Scientist: The target is RsfS, a bacterial ribosomal silencing factor, and the binder is a nanobody.

The target sequence is: MKKYKKVVEVLDDLKVKDIKVYDFNKTSPFYDYFVIATVNERQANAAANNLKQEFKDKIKNIEGKSSGWVLVDMGDIIIHLFRSEEREFYGLDKMLYGLLVKEV

The starting nanobody is: QVQLVESGGGLVQVGGSLRLSCVVSGSFSSLSVIGWYRQAPGKRREMVADILADGSAKYAGSVKGRFTISRDNAKKTSYLQMNNVKPEDTGVYYCRLAFSGQYWGQGTQVTVSS

Structure prediction before any mutation:
Amino acid sequence: MKKYKKVVEVLDDLKVKDIKVYDFNKTSPFYDYFVIATVNERQANAAANNLKQEFKDKIKNIEGKSSGWVLVDMGDIIIHLFRSEEREFYGLDKMLYGLLVKEV
Amino acid sequence: QVQLVESGGGLVQVGGSLRLSCVVSGSFSSLSVIGWYRQAPGKRREMVADILADGSAKYAGSVKGRFTISRDNAKKTSYLQMNNVKPEDTGVYYCRLAFSGQYWGQGTQVTVSS
Repeated sequence: MKKYKKVVEVLDDLKVKDIKVYDFNKTSPFYDYFVIATVNERQANAAANNLKQEFKDKIKNIEGKSSGWVLVDMGDIIIHLFRSEEREFYGLDKMLYGLLVKEV
Repeated sequence: QVQLVESGGGLVQVGGSLRLSCVVSGSFSSLSVIGWYRQAPGKRREMVADILADGSAKYAGSVKGRFTISRDNAKKTSYLQMNNVKPEDTGVYYCRLAFSGQYWGQGTQVTVSS
């Protein structure tokens, strides 16, 4: 079972948009996956809370609350929750397109 | 491993200028975003500016037009030029490297006095 499956389920239950998973295939010494989704402010807050409740101690840090880019650090998995405009600005999907392994 | 070292903090008068530097050591991805964040006593750490590898920058509304972020990829260094500083700009300024990991420097104190 893939490590990111439960993360995707938590986000999908919140009806966030355009969930994408990028697999670094062990090319990074720091993490295995990015999970990226487009959220509004309510969804970002709910996602942060639900991820913290589901994963507890595996959530190492949450940064950027009240901003257009919330980063949830789980060590092996880094979750990026963007407002639509910020997702386009930071351009991760373009930079990582060859690593895409899942869309919802 | 990646380390970030901030410098250039200190005391500055209202309306003055200050330039902060962040040197990144170790290897990091060309995907990396270098950011400047700040924390005033008793407050949450907040984004000040982010700069992408291609030089595109995003600013918090409170500093737009007054602060300028830049980066020199050859020197692995980011700069935050702080102009027309206000008392609200007082705090510890942290450099952050994102996307290749999440790394923070130790911070440099900026104190704006009248």

What is the site like?

Colleague: It spans strand, helix and loop residues of the target, with aromatics such as Tyr31, Trp69, Phe89 and Tyr90 alongside the acidic Glu63 and Glu86. All the structures and binding effects here are predictions, and none is measured. Numbering runs sequentially along each chain, without an antibody scheme.

Scientist: What happens with Val33Thr in CDR1 and Arg96Met in CDR3?

Colleague: Predicted binding is far weaker. At the start, Val33 rests against the target's Tyr90 and Arg96 against its Trp69, but the variant has no reliable placement. One swap adds polarity beside a ring and the other removes a charge, and either could be responsible.

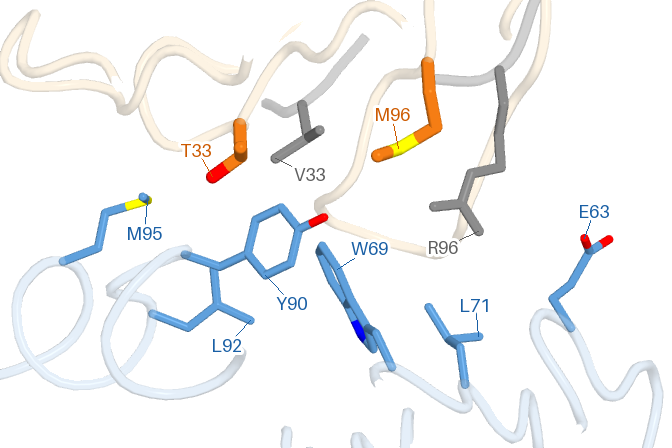
Val33Thr and Arg96Met near the target's Glu63, Trp69 and Tyr90, with old side chains gray, new ones orange and target residues blue. Throughout, dashed lines are the polar contacts of just the one model drawn; the text follows the consensus of the predictions, so the two can differ.

Scientist: And Gln102Ser, in CDR3?

Colleague: That is a large predicted gain. Gln102 lies against the target's Leu71, whereas serine meets its Glu63 and forms a hydrogen bond. The binder's Phe99 gives up Leu92 but gains a backbone hydrogen bond to His80, and both it and Ser100 now press on the target's Tyr31. A short hydroxyl side chain suits a carboxylate and may let the loop settle better. This becomes the working design.

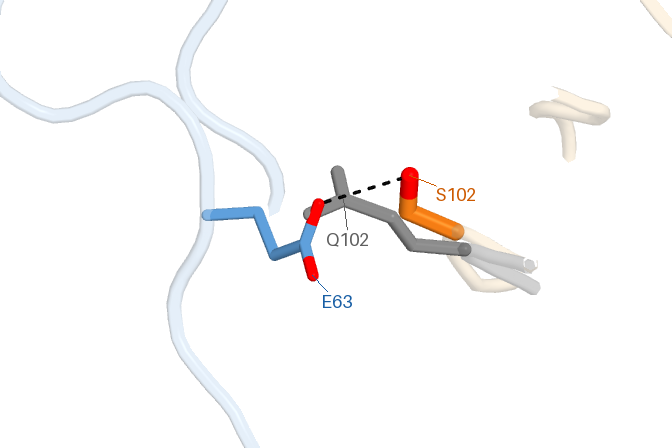
Gln102Ser beside the target's Glu63, with the old binder overlaid on the new pose.

Scientist: How does Ser56Asn in CDR2 compare with that?

Colleague: It is about level by the score. Serine sits against the target's Phe89 and asparagine only grazes it, so that contact seems to matter little. Ser56 stays.

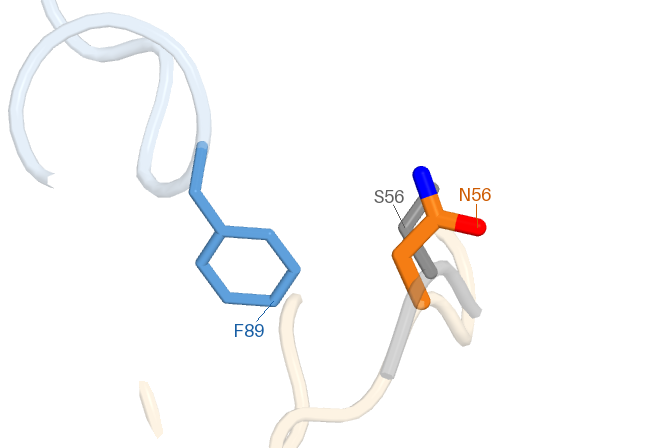
Ser56Asn beside the target's Phe89.

Scientist: What about Gly101Leu, in CDR3?

Colleague: It is expected to reduce affinity sharply. Glycine just brushes the target's Leu71, while leucine leans on Glu63, Leu71 and Asp73, and the pose shifts. Despite some new packing elsewhere, the binder's Phe99 loses its bond to His80 and its Val33 leaves Trp69. Greasy bulk between acidic groups probably fits poorly, so Gly101 is kept.

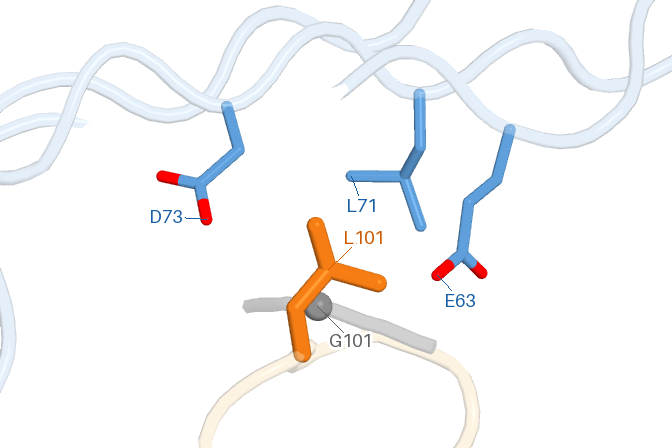
Gly101Leu with the target's Glu63, Leu71 and Asp73.

Scientist: Does Ile34Met in CDR1 change anything?

Colleague: Predicted binding is essentially unchanged. Neither side chain makes lasting contact with the target, which fits a neutral exchange of hydrophobic residues. The working design keeps Ile34.

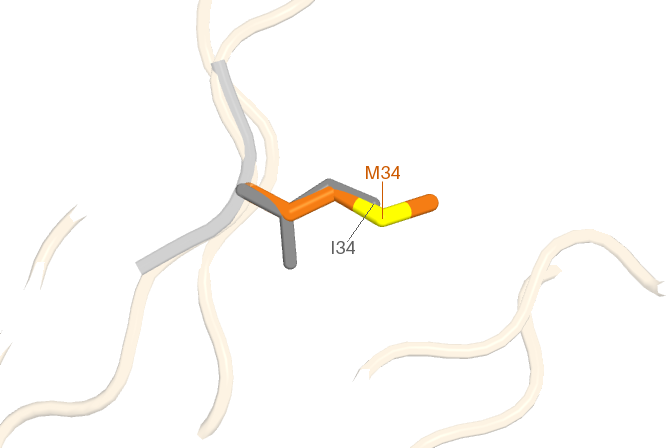
Ile34Met, with no target residue close enough to draw.

Scientist: Suppose we combine Leu31Ile in CDR1 with Ala57Ser in CDR2?

Colleague: The pair outperforms the working design in silico. Leu31 contacts the target's Met95, whereas isoleucine reaches its Phe24, another hydrophobic partner. Position 57 skims the target's Phe89 either way. The binder's Ser29 gains a hydrogen bond to Tyr31, and its Phe99 trades Tyr31 and Phe34 for Trp69 and Tyr90, while Ser100 also leaves Phe34. The loops appear to reseat, though neither swap can be credited alone. Both join Ser102 in the working design.

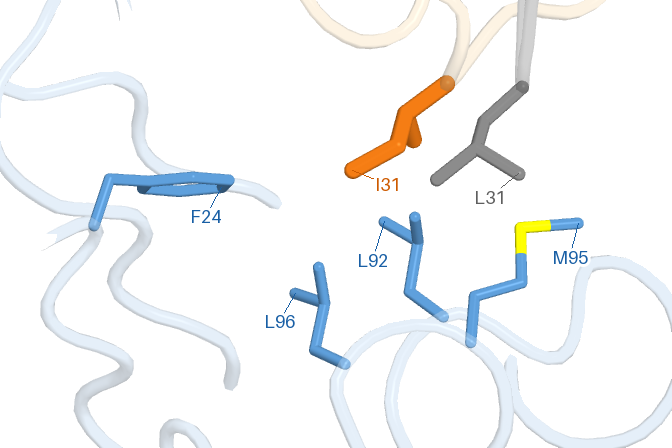
Leu31Ile near the target's Phe24, Leu92, Met95 and Leu96.

Scientist: What does Phe99Leu do in CDR3?

Colleague: It brings a large predicted loss. Phe99 nestles among the target's Trp69, Tyr90, Leu92 and Met95, with its backbone bonded to His80. Leucine contacts only Phe34 and Leu92. The binder's Ser29 and Ser100 also lose their hydrogen bonds to Tyr31, and its Ile31 leaves Phe24. I infer that this hydrophobic cluster needs a broad, flat ring, which in turn steadies the surrounding contacts. Phe99 stays.

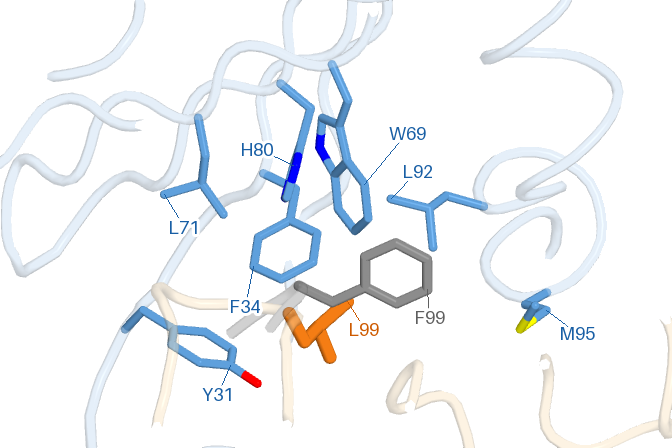
Phe99Leu among target residues including Phe34, Trp69, His80, Leu92 and Met95.

Scientist: And Leu52Val, in CDR2?

Colleague: That variant is far inferior by the score. Valine still meets the target's Phe89 and Tyr90, as leucine does, but other contacts move. The binder's Ser29 loses its bond to Tyr31, Ile31 leaves Phe24, and Phe99 slips from Trp69 toward Phe34. A shorter side chain, branched nearer the backbone, may seat the nanobody differently against those rings. Leu52 remains.

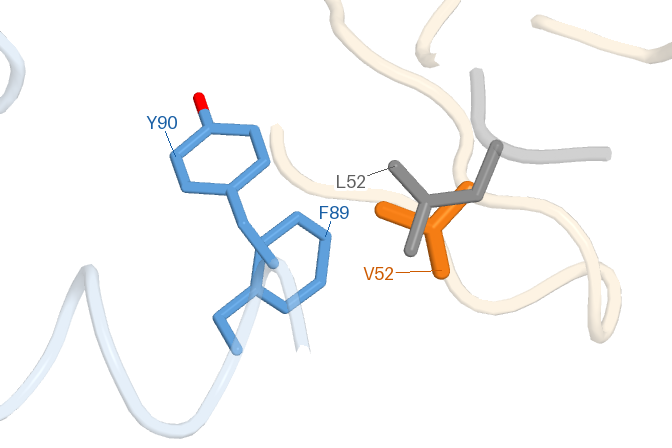
Leu52Val against the target's Phe89 and Tyr90.

Scientist: How do Ser56Asn and Phe99Leu fare together?

Colleague: Predicted binding is much weaker than for the working design. Asn56 keeps serine's contact with the target's Phe89, but Leu99 retains only Leu92 from the ring's partners, and the binder's Ser100 loses its bond to Tyr31. Given how each swap behaves alone, Phe99Leu is the likely cause. Neither is adopted.

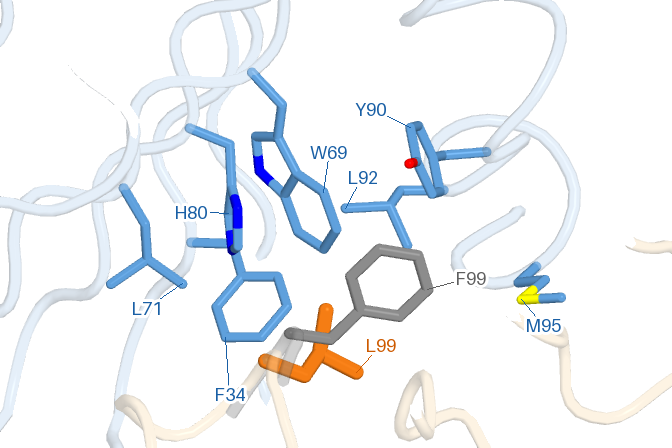
Phe99Leu with the target's Trp69, His80, Tyr90, Leu92 and Met95.

Scientist: What about Phe99Tyr?

Colleague: It underperforms badly in silico. Tyrosine lies against the target's Phe30, abandoning the hydrophobic cluster and the His80 bond. The binder's Ile31 loses Phe24, and its Ser100 loses the bond to Tyr31. Aromaticity alone seems insufficient, perhaps because the hydroxyl finds neither room nor a partner where phenylalanine sits. The working design is unchanged.

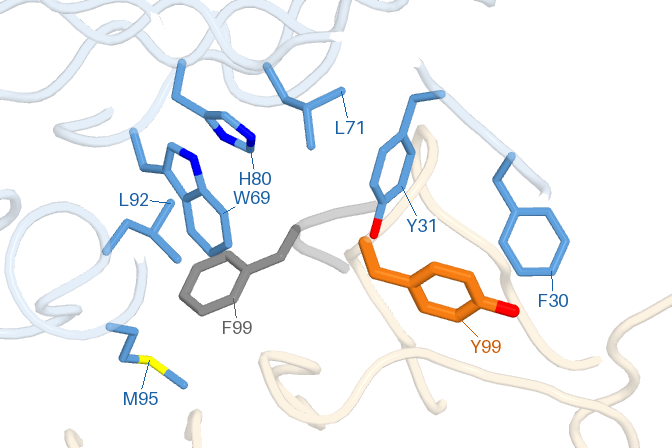
Phe99Tyr near the target's Phe30, Tyr31, Trp69 and His80.

Scientist: What comes of Phe28Asn in CDR1 with Lys58Thr in CDR2?

Colleague: A large predicted loss. In the working design, Phe28 only brushes the target's Phe30, while Lys58 forms a salt bridge with Glu86 and lies along Phe89. With both swaps, the nanobody finds no dependable position. Threonine is too short and uncharged to replace that bridge, but Phe28 might also support its own loop, so the cause is unresolved. Both originals stay.

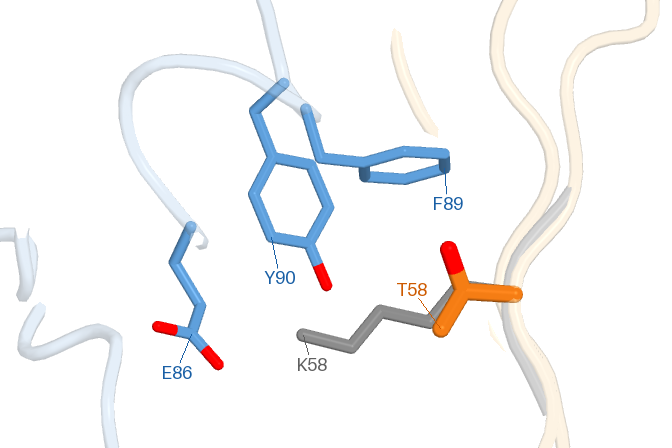
Lys58Thr near the target's Glu86, Phe89 and Tyr90, with the variant overlaid on the earlier design's pose.

Scientist: And Asp54Asn in CDR2, paired with Phe99Leu?

Colleague: The pair is expected to reduce affinity greatly. Position 54 has no persistent target contact before or after. Leu99 holds the target's Trp69 and Leu92 but loses Tyr90, Met95 and the His80 bond, and the binder's Ser100 again loses its bond to Tyr31. The missing ring could account for the result, so we learn little about Asn54. Neither carries forward.

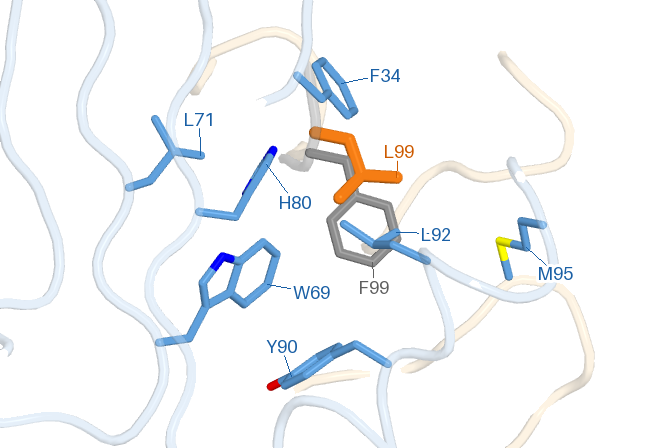
Phe99Leu among the target's Trp69, His80, Tyr90, Leu92 and Met95.

Scientist: What if Asp54Asn goes with Ser57Ala?

Colleague: This variant is far inferior by the score. Position 54 stays clear of the target, and 57 still grazes its Phe89, so their own contacts do not explain it. Elsewhere, the binder's Ser29 and Ser100 lose their bonds to Tyr31, and its Ile31 leaves Phe24. An indirect effect through CDR2's shape is possible, but the two swaps cannot be separated. Asp54 and Ser57 remain.

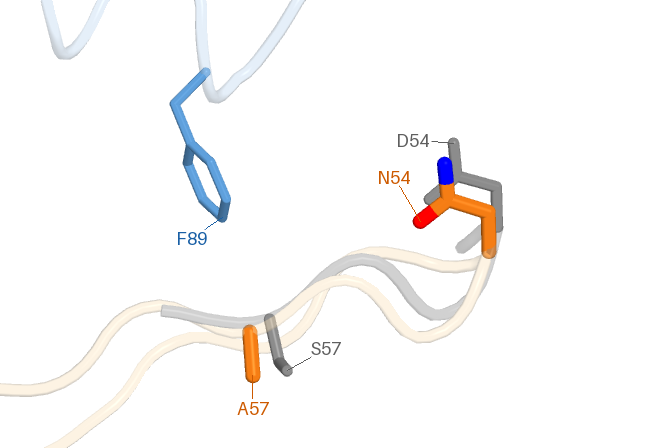
Ser57Ala and Asp54Asn, shown with the target's Phe89.

Scientist: How does Val33Pro do?

Colleague: Predicted binding is weaker. In the working design, valine rests on the target's Trp69, while proline meets Tyr90, as the binder's Lys58 now does too. The Tyr31 hydrogen bonds from Ser29 and Ser100 disappear, along with Ile31's contact with Phe24. Proline constrains the backbone and lacks an amide hydrogen, which may distort CDR1. Val33 is retained.

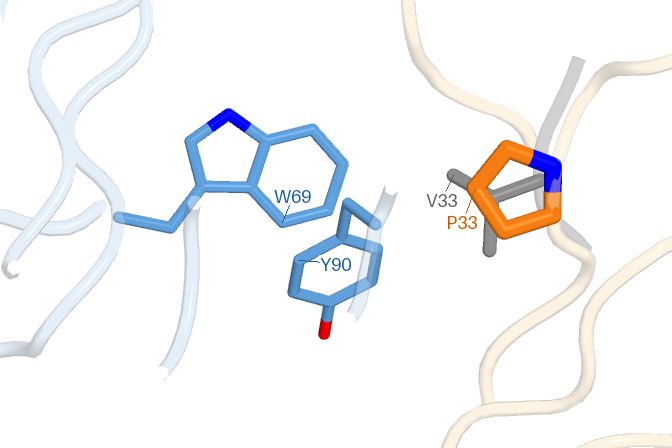
Val33Pro with the target's Trp69 and Tyr90.

Scientist: And Leu52Ile?

Colleague: It underperforms in silico, though less severely than valine. Isoleucine keeps the target's Phe89 and Tyr90, yet the binder's Ser29 bond to Tyr31 and Ile31 contact with Phe24 vanish, and Phe99 again moves from Trp69 to Phe34. Since isoleucine matches leucine in size, branching next to the backbone looks like the problem it shares with valine. Leucine stays.

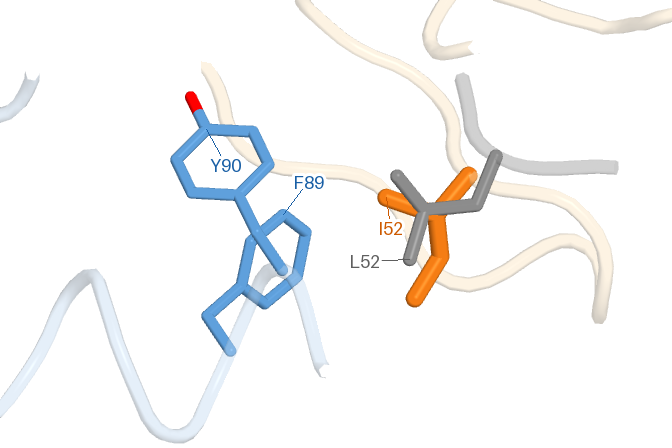
Leu52Ile beside the target's Phe89 and Tyr90.

Scientist: What is the effect of Val33Met?

Colleague: It is expected to reduce affinity. Methionine preserves valine's contact with the target's Trp69, but the binder's Ile31 comes away from Phe24. A longer, more flexible side chain may nudge CDR1 out of place. Together with proline, this suggests that being hydrophobic is not enough here, and valine's compact shape matters. We keep Val33.

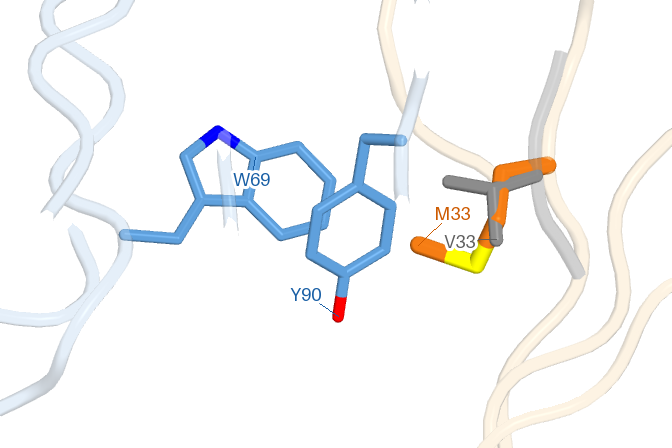
Val33Met near the target's Trp69 and Tyr90.

Scientist: What about Leu52Tyr?

Colleague: That is a large predicted loss. Leucine fits against the target's Phe89 and Tyr90, whereas the tyrosine variant has no trustworthy binding position. Its rigid ring may be too bulky there, though no new contacts are available to check that. Leu52 is kept.

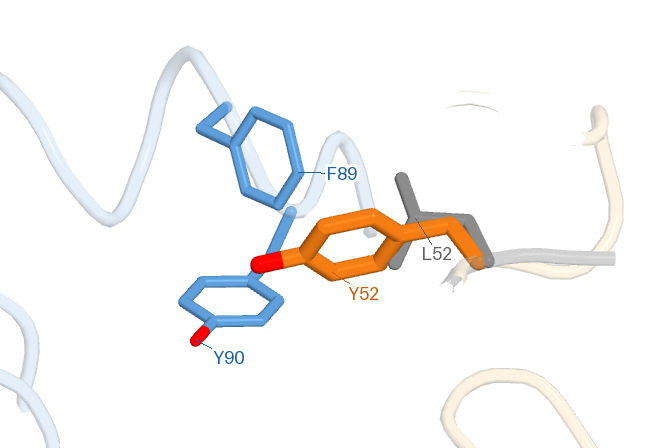
Leu52Tyr by the target's Phe89 and Tyr90, with the variant overlaid on the earlier design's pose.

Scientist: How about Ser29Ile in CDR1 with Asp50Tyr in CDR2?

Colleague: Predicted binding is far weaker. Ser29 touches and hydrogen-bonds to the target's Tyr31, and Asp50 does the same with Tyr90. After the swaps, the complex cannot be modelled with confidence. Isoleucine cannot make serine's side-chain hydrogen bond, and tyrosine replaces a small acceptor with a large ring, so either could do the damage. Neither is adopted.

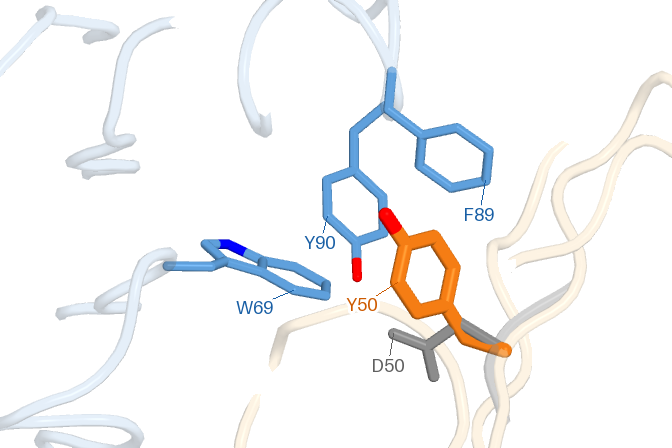
Asp50Tyr near the target's Trp69, Phe89 and Tyr90, with the variant overlaid on the earlier design's pose.

Scientist: And Ser100Gly with Gly101Thr, in CDR3?

Colleague: They are much inferior by the score. Ser100 lies against the target's Tyr31 and hydrogen-bonds to it, while glycine only skims that ring and nearby residues. Thr101 gains a hydrogen bond to the target's Asp73, which Gly101 merely brushes. However, the binder's Ser29 loses its Tyr31 bond, Ile31 leaves Phe24 and Phe99 leaves Trp69. Losing serine or crowding position 101 could each unsettle the loop, and the working design stands.

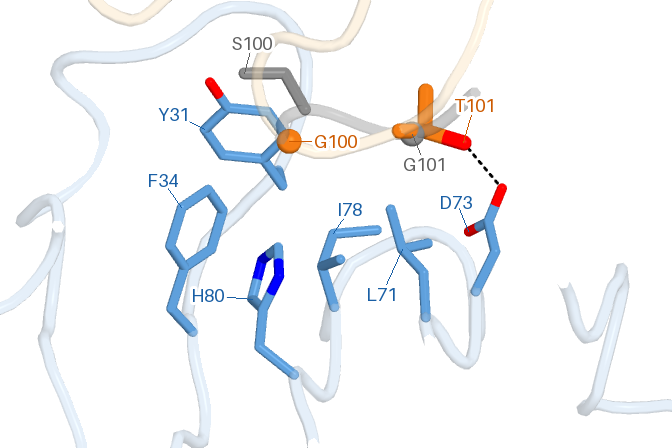
Ser100Gly and Gly101Thr with target residues including Tyr31, Leu71, Asp73 and His80.

Scientist: Which design comes out best overall?

Colleague: The one carrying Leu31Ile, Ala57Ser and Gln102Ser. It far outperforms the start in silico, with a moderately confident predicted interface.

Its sequence is: QVQLVESGGGLVQVGGSLRLSCVVSGSFSSISVIGWYRQAPGKRREMVADILADGSSKYAGSVKGRFTISRDNAKKTSYLQMNNVKPEDTGVYYCRLAFSGSYWGQGTQVTVSS

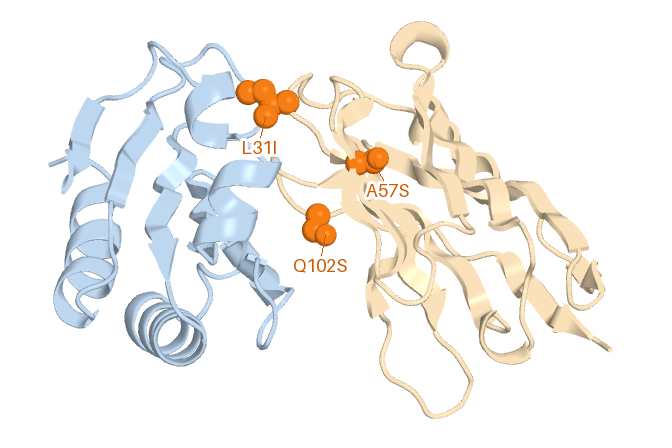
The final complex, with the target pale blue, the binder pale orange and side chains that differ from the start as orange spheres.

Scientist: So what does this target want from a binder?

Colleague: The predictions favor phenylalanine at binder position 99, set among the target's Trp69, Tyr90, Leu92 and Met95, with its backbone bonded to His80. Around it they favor well-fitted hydrophobic residues: Leu52 against Phe89 and Tyr90, and Val33 against Trp69. Ile31, against Phe24, belongs with Ser57, since their benefit appears as a pair.

They also favor a small hydrogen-bonding residue, serine, at 102 for the target's Glu63, which the binder's Arg96 and Trp104 engage too. The best model has Ser29 and Ser100 bonded to the target's Tyr31, Asp50 to Tyr90 and Lys58 to Glu86, though none of those binder residues is swapped alone. Positions 34 and 56 appear to tolerate conservative changes.

The predictions argue against leucine or tyrosine at 99, bulk at 101, proline or methionine at 33, and valine, isoleucine or tyrosine at 52. Even a similar side chain that keeps its own contacts can cost the binder others across the interface.